The target is a DUF1330 domain-containing protein from Pseudomonadota.

Target sequence: MKGYLVLDFSITDFNVFKEYIEKIPQFIHQHGGKYIVQGVVPETMEGDWSPERLVILEFPSPEKAKAFLKDPDAQPLFAIRHDSTKSQLILLKDATRALQYYRDQPVT

Starting minibinder, 86 residues: MEEEIEELIEFLEEKLEEAKKAENPDKEVIDVFSSMIEMLEKLREGEEEKYPSVIMLLKPLIDFLRKKGLNEDADKIEEILEKLEQ

The predicted pose of the binder on its target:
Amino acid sequence: MKGYLVLDFSITDFNVFKEYIEKIPQFIHQHGGKYIVQGVVPETMEGDWSPERLVILEFPSPEKAKAFLKDPDAQPLFAIRHDSTKSQLILLKDATRALQYYRDQPVT
Amino acid sequence: MEEEIEELIEFLEEKLEEAKKAENPDKEVIDVFSSMIEMLEKLREGEEEKYPSVIMLLKPLIDFLRKKGLNEDADKIEEILEKLEQ
Repeated sequence: MKGYLVLDFSITDFNVFKEYIEKIPQFIHQHGGKYIVQGVVPETMEGDWSPERLVILEFPSPEKAKAFLKDPDAQPLFAIRHDSTKSQLILLKDATRALQYYRDQPVT
Repeated sequence: MEEEIEELIEFLEEKLEEAKKAENPDKEVIDVFSSMIEMLEKLREGEEEKYPSVIMLLKPLIDFLRKKGLNEDADKIEEILEKLEQ
């Protein structure tokens, strides 16, 4: 069962934020994570949710995603993100066996 | 896109050297240019899935430069961004 972190953010101080982007990928990879969506500007199709940028990280499990968020060595970088962005972060942890099965099917 | 990334790196390298040689060097501008060059070089080396997209970084970079009064630099980067968004 995969774990997904979804980050909705807007950058308020680019000079401060850049250190986070430079350094956080190593911590993501140390916990087995990877970028699925690399900070793209989403197009709103319905409603008034209009994120400026969206990141989706995939981890081998929800526990790995939580371990990444609790990594003491990454906390200074998370503080940098909090100080340099207006952001919201959620974890998708209730993926079912059916979700994993559907994902593994070929998409043509 | 590879050509646009090379164009960005070359432009930023030129502007970084100009910023270092200014009468009153702006450390924030120097630090931003240096970091952007490093990230763009990682992307050029094919580590794309490891890092956020370059497009995500260019608009905030343009905004930063305009706040610094570096409007000609911002205009050039905006021109390159438009090519990438085609």

All structures and changes in binding described here are computed predictions, not laboratory measurements.

What happens when E49L, K50R and Y51H alter three consecutive residues in the binder's third helix?

Result: The predicted effect is neutral. The reference, meaning the best design so far and the one each candidate is built on, remains the starting design. Neither binder has a reliable position on the target, so their contacts cannot be compared.

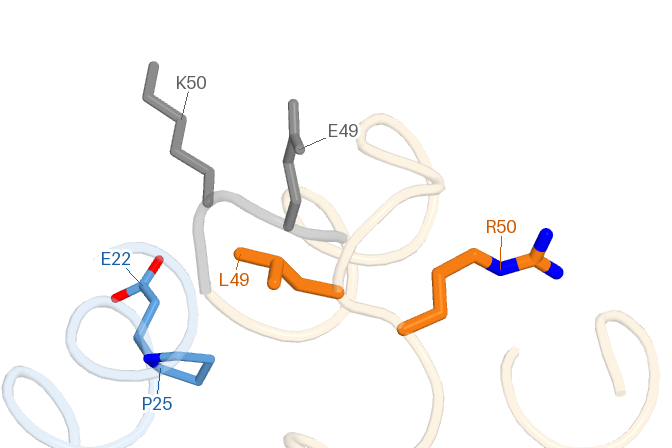
Binder edits K50R and E49L near target Glu22 and Pro25, with the old binder overlaid on the new pose, old side chains in gray, new ones in orange and target residues in blue. The close-ups each come from a single predicted structure, whose polar contacts are dashed; the discussion ignores those that don't recur across predictions.

How does the binder fare with V32K in helix 2, plus E48M and E49N in helix 3?

Result: This candidate is computed to be unfavorable and is dropped. It gains a positive charge and loses two negative ones, but with its placement uncertain, no particular interaction can be blamed.

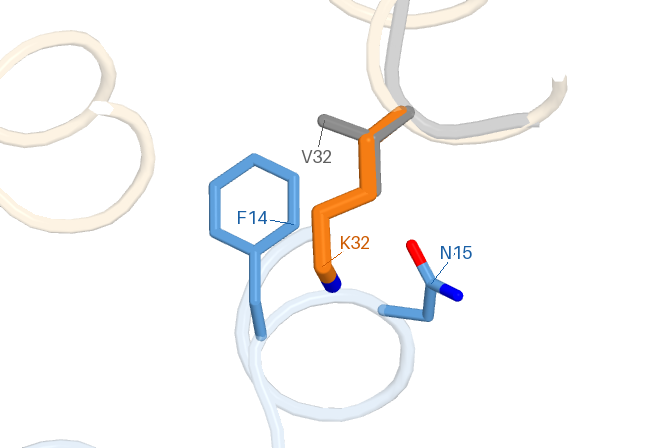
Binder edit V32K beside target Phe14 and Asn15, with the old binder superimposed.

What do M39Y, E48L and M56E do together?

Result: Their predicted effect is negative, and the reference stands. Two flexible, nonpolar methionines give way to an aromatic ring and an acid, while binder position 48 loses its charge. There is no dependable binding geometry to show which change matters.

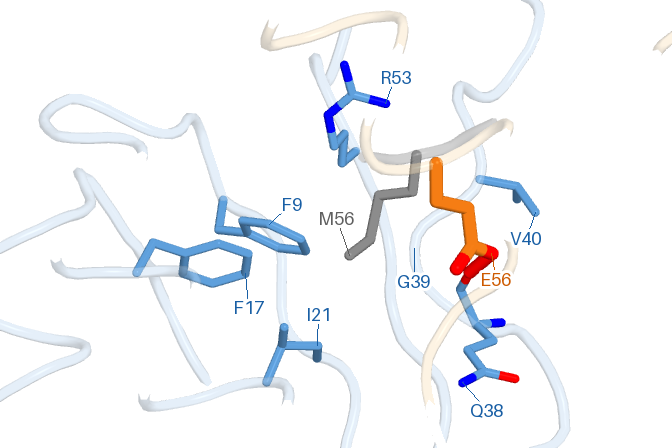
Binder edit M56E among target residues including Phe9, Phe17, Ile21 and Gln38.

What about E28Q and S35E in helix 2, combined with E49T?

Result: The combination is computed to be unfavorable and is not kept. It removes two acids from the binder and introduces one in place of a small serine. The docking remains too uncertain to explain the decline.

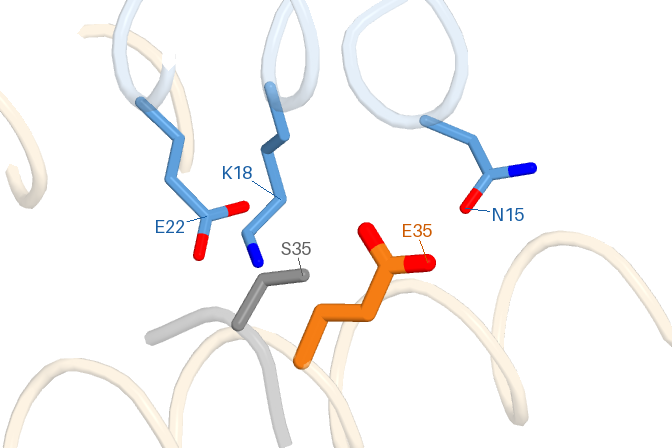
Binder edit S35E with target Asn15, Lys18 and Glu22.

How does a candidate carrying M39S, K50Y and L57E compare?

Result: The predicted effect is negative, so the edits are discarded. Replacing the binder's Met39 and Leu57 with polar residues could cost nonpolar packing, either within the binder or against the target, but neither edit is isolated and neither complex is well defined.

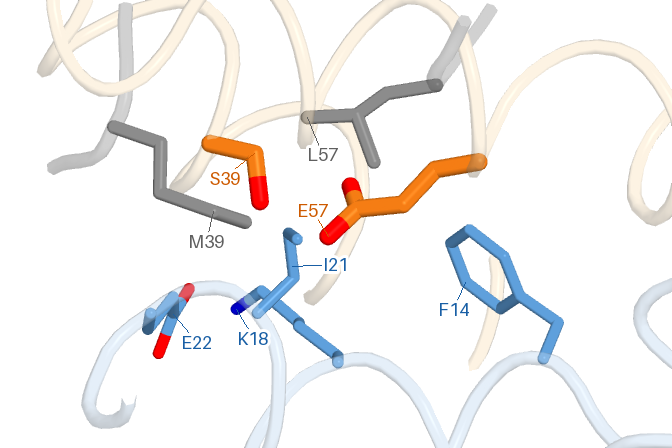
Binder edits L57E and M39S near target Phe14, Lys18, Ile21 and Glu22.

What does V32T do alone?

Result: It is computed to be neutral, and the reference keeps Val32. Threonine has nearly the same branched shape as valine, with a hydroxyl replacing a methyl group. The binder's position stays unresolved with either.

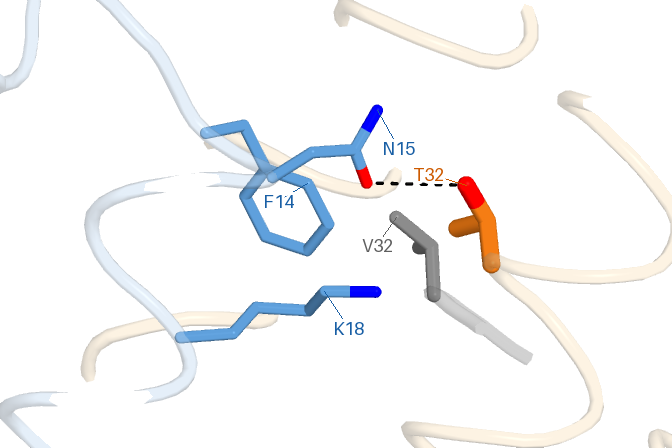
Binder edit V32T alongside target Phe14, Asn15 and Lys18.

What follows from F64S in helix 3?

Result: The predicted effect is negative, and binder Phe64 stays. Exchanging a large aromatic ring for a small polar group may disturb the packing between the binder's helices, although no trustworthy contacts are available to support an explanation.

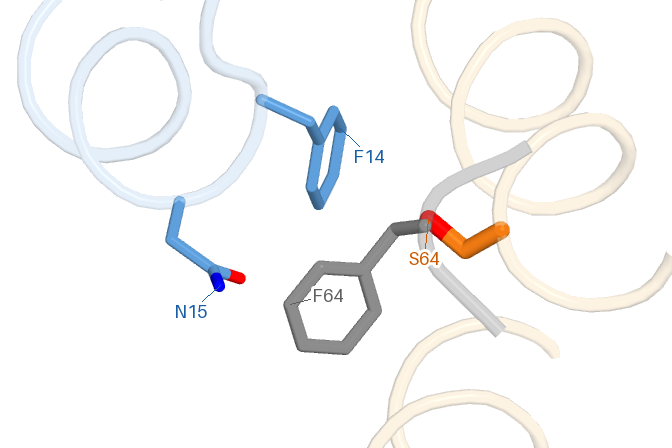
Binder edit F64S shown with target Phe14 and Asn15.

How does the design respond to E38Q in helix 2?

Result: The prediction is essentially unchanged, as is the reference. Glutamine preserves the length of glutamate while removing its charge, and the binder still finds no definite place on the target.

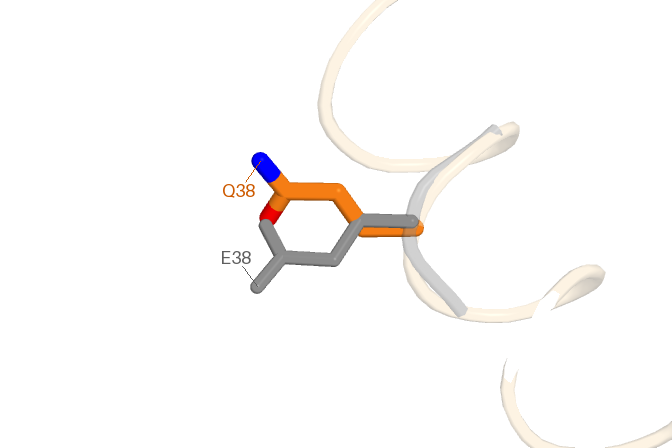
Binder edit E38Q with the old binder overlaid and no target residue near enough to draw.

What is the effect of L61R in helix 3?

Result: The edit is computed to be unfavorable, so binder Leu61 is retained. A long, charged arginine may suit this position less well than a nonpolar leucine. That is an inference from chemistry, since both poses are uncertain.

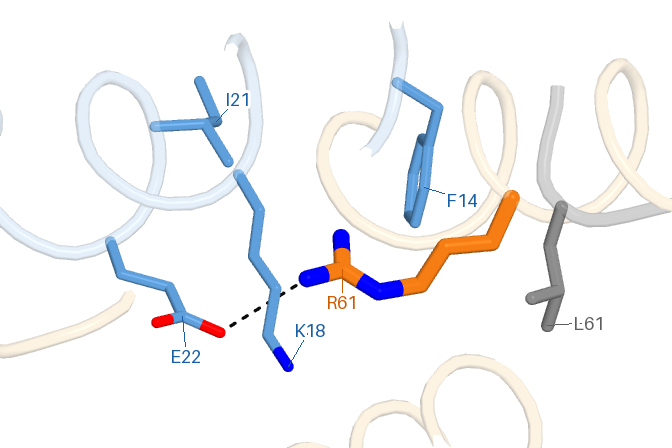
Binder edit L61R with target Phe14, Lys18, Ile21 and Glu22.

What happens with Y51A, also in helix 3?

Result: The predicted effect is neutral, and the edit is not adopted. Trimming the binder's tyrosine to a methyl group matters little here, though without a settled interface this says little about what the ring could do in one.

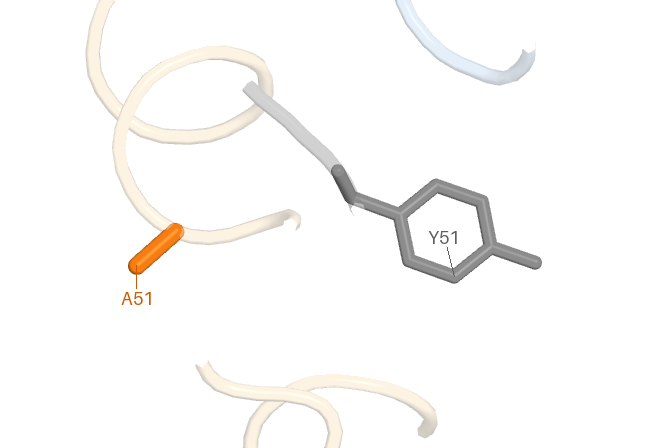
Binder edit Y51A with the old binder superimposed and no target residue in drawing range.

How does E38D compare with the reference?

Result: It is computed to make no real difference, and binder Glu38 remains. Aspartate keeps the negative charge on a shorter side chain. Like glutamine at this position, it leaves the mode of binding undetermined.

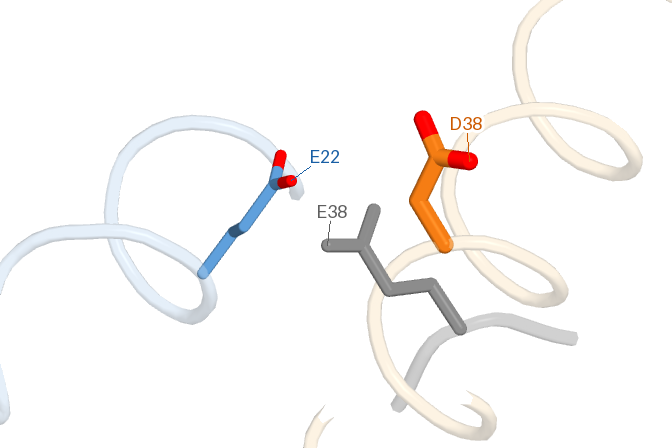
Binder edit E38D beside target Glu22.

What comes of combining E28N, L57W and L61M?

Result: The predicted effect is negative, and the candidate is set aside. Binder positions 57 and 61 both stay hydrophobic, so size or shape may matter, particularly with bulky tryptophan. Three simultaneous edits and an unreliable pose leave the cause open.

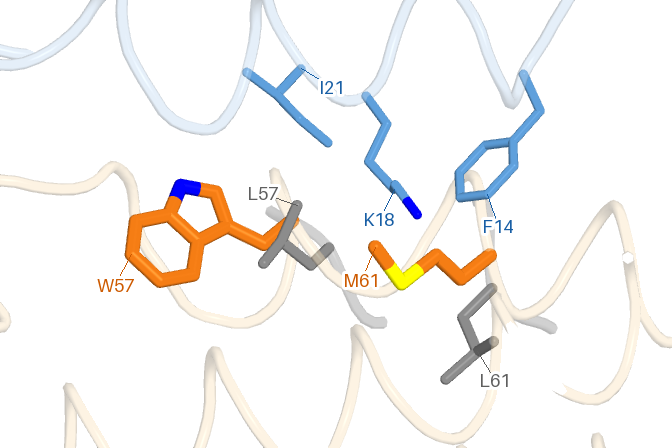
Binder edits L57W and L61M near target Phe14, Lys18 and Ile21, with the old binder overlaid.

What does E49F, an exchange of acid for aromatic ring in helix 3, do?

Result: Its computed effect is neutral, leaving the starting design as the reference. The added nonpolar surface at binder position 49 does not settle where the binder sits.

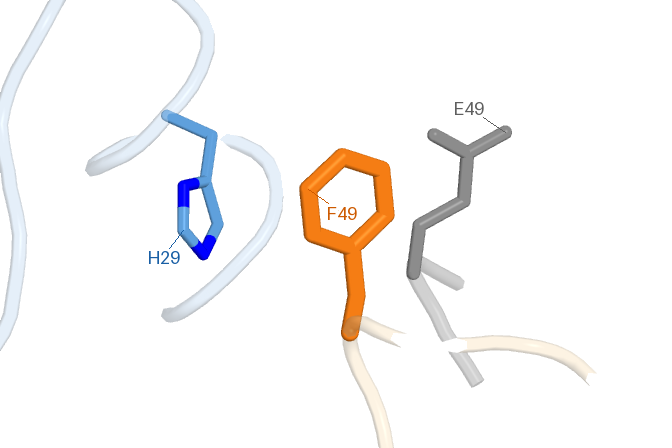
Binder edit E49F near target His29, with the old binder superimposed.

And what about E48Y, a similar exchange one residue earlier?

Result: The predicted effect is positive, and this candidate becomes the reference. With Glu48 the binder has no reliable placement, whereas Tyr48 lies against target Glu22 and forms a hydrogen bond with it. Tyrosine plausibly suits this spot because its ring can rest on the carbon chain of the glutamate and its hydroxyl can donate a hydrogen bond. The original acid would tend to repel that partner.

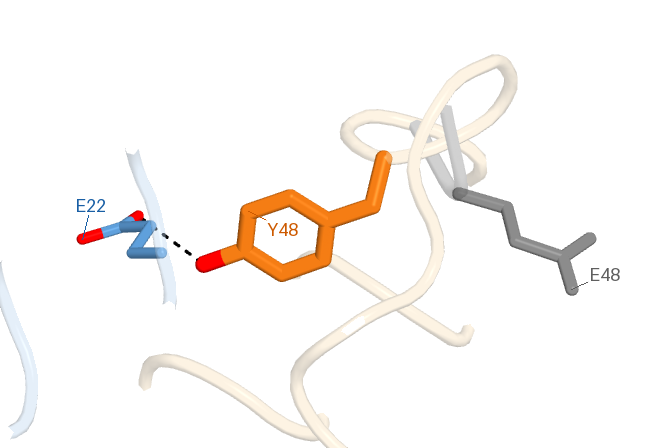
Binder edit E48Y beside target Glu22, with the old binder overlaid.

With Tyr48 in place, what does S35N in helix 2 do?

Result: The edit is computed to be unfavorable, and the reference keeps only E48Y. Binder Ser35 rests against target Lys18, but with asparagine there the complex is no longer confidently placed. The larger side chain may fit this arrangement less well, though the contacts do not establish why.

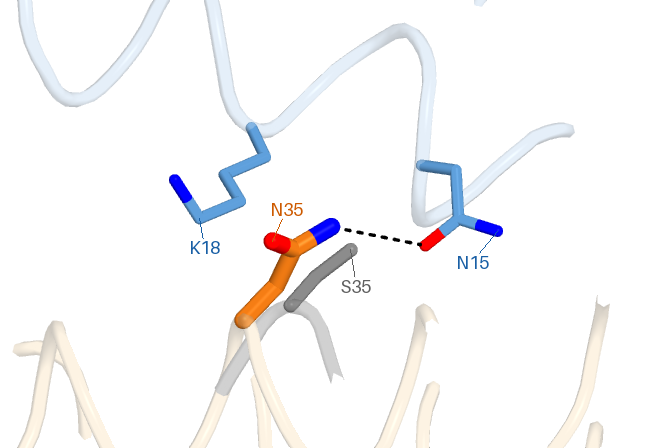
Binder edit S35N with target Asn15 and Lys18.

What if S35N is joined by M56I and P60G in helix 3?

Result: The predicted effect is strongly positive. All three edits are carried forward with E48Y as the new reference.

Binder Met56 touches target Ile21, Tyr35 and Gln38. Ile56 keeps those partners and adds Phe9, Phe17 and Val55, suggesting that its branched, nonpolar side chain fits well into the largely hydrophobic pocket between the target's helix and strands. Binder Pro60 sits against target Ile11, Phe14 and Arg53, while Gly60 only grazes the first two. Proline lacks the backbone NH used in helical hydrogen bonding, so removing it may let helix 3 settle differently. Binder Asn35 retains the contact that serine makes with target Lys18 and adds a hydrogen bond to target Asn15.

The interface also shifts elsewhere. Binder Glu38 gains packing and a salt bridge with target Lys18, and binder Pro52 meets target Tyr35. Binder Tyr48 loses both its hydrogen bond and its packing with target Glu22, and binder Tyr51 leaves target Pro25. No single edit can take the credit. Since S35N alone is computed to be unfavorable, the other two either outweigh it or change how it fits.

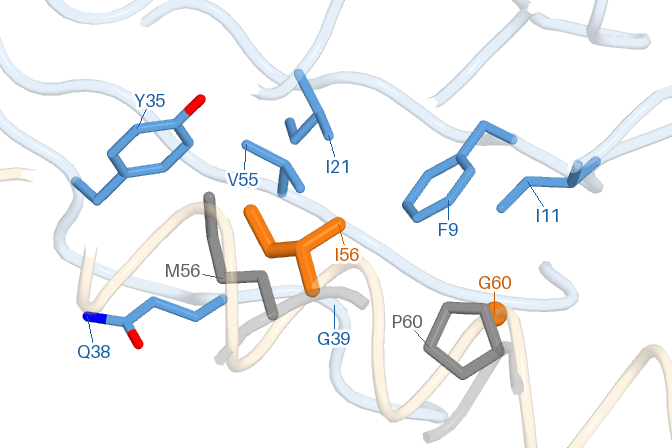
Binder edits M56I and P60G among target Phe9, Ile11, Ile21, Tyr35, Gln38, Gly39 and Val55.

How do V32L, M39I and D63Q affect this reference?

Result: They are computed to be strongly unfavorable, and none is kept. In the reference, binder Val32 leans on target Phe14 and makes a backbone hydrogen bond to Asn15. Binder Met39 lies across target Lys18 and Glu22, and binder Asp63 packs and forms a salt bridge with target Arg53, while also sitting near the like charge of target Glu52.

The candidate has no dependable pose. Neutral glutamine would ease any repulsion from target Glu52 but cannot keep the salt bridge, and the two nonpolar swaps change shape where the fit may be close. Any of these could contribute to the loss.

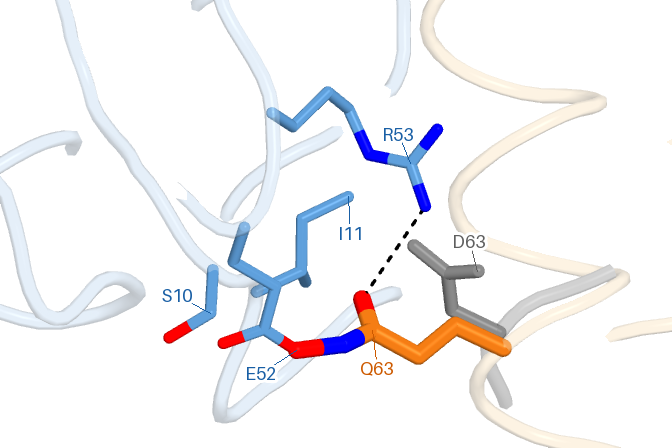
Binder edit D63Q with target Ser10, Ile11, Glu52 and Arg53.

What do N35W and E38D in helix 2 do alongside S53R in helix 3?

Result: The predicted effect is strongly negative, and the reference holds. Binder Trp35 spreads over target Phe14, Lys18, Ile21 and Glu22 and hydrogen-bonds to Glu22, but the bond from Asn35 to target Asn15 is gone. The shorter binder Asp38 loses the packing and salt bridge with target Lys18 while staying near negatively charged Glu22. Binder Arg53 touches target Pro25, giving up the packing of Ser53 against target Ile21 and its hydrogen bond to that residue's backbone.

Binder Val32, Ile56 and Phe64 gain packing with target Asn15, Gly39 and Phe14, respectively. However, Val32 loses its backbone hydrogen bond, and binder Met39 and Pro52 part from target Lys18 and Tyr35. The new packing apparently fails to make up for the lost interactions, though the share of each edit is unknown.

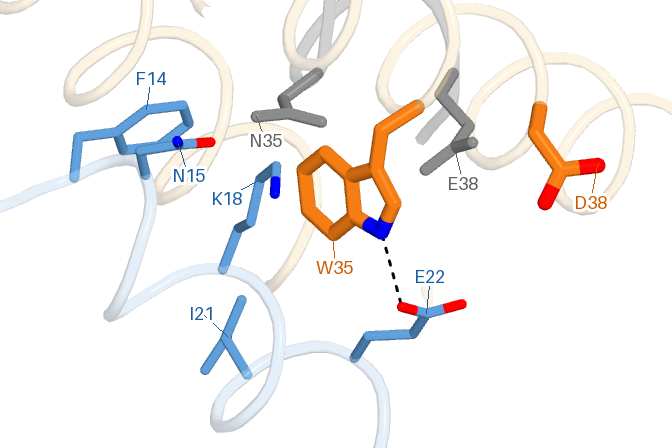
Binder edits N35W and E38D near target Phe14, Asn15, Lys18, Ile21 and Glu22.

The best design overall carries S35N, E48Y, M56I and P60G. It is computed to be far more favorable than the start, with a confidently predicted interface.

Final sequence: MEEEIEELIEFLEEKLEEAKKAENPDKEVIDVFSNMIEMLEKLREGEYEKYPSVIILLKGLIDFLRKKGLNEDADKIEEILEKLEQ

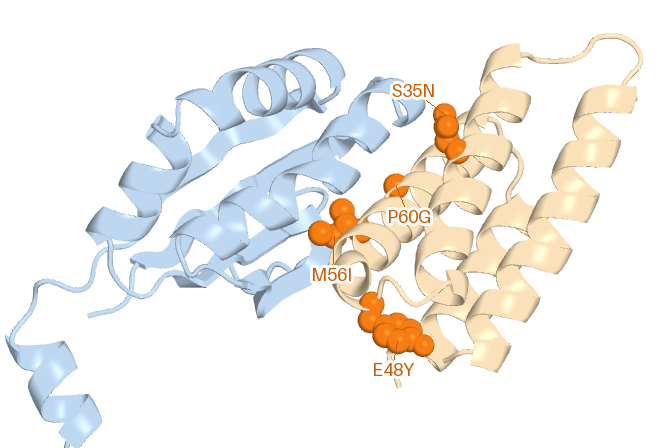
The whole final complex, with the target in pale blue, the binder in pale orange and the side chains that differ from the start as orange spheres.

Against this target, the predictions favor a nonpolar center supplied by binder helices 2 and 3. Binder Ile56 occupies the pocket lined by target Phe9, Phe17, Ile21, Tyr35 and Val55, and binder Leu57 lies along the target helix from Phe14 to Ile21. Binder Val32, Met36 and Leu61 gather around target Phe14, binder Met39 covers target Lys18 and Glu22, and binder Pro52 meets target Tyr35 and Gln38. Isoleucine at binder position 56, glycine at 60 and asparagine at 35 are favored as a set. Binder Tyr48 helps when introduced, although its contacts do not persist.

Around that center, the favored design uses polar side chains of matching charge and reach. Binder Glu38, Lys42 and Asp63 form salt bridges with target Lys18, Glu22 and Arg53, respectively. Binder Asn35 hydrogen-bonds to target Asn15, and binder Ser53, Lys59 and Lys67 bond to the target backbone at Ile21, Gln38 and Ile11. Most of these roles rest on the modelled structure rather than on isolated edits.

In the starting binder, the predictions disfavor arginine at 61 and serine at 64. Evidence from combined edits also argues, less directly, against charges at binder positions 32, 56 and 57, bulky residues at 35 and 53, reshaping the nonpolar side chains at 32 and 39, and shortening Glu38 or neutralizing Asp63 once their salt bridges are in place.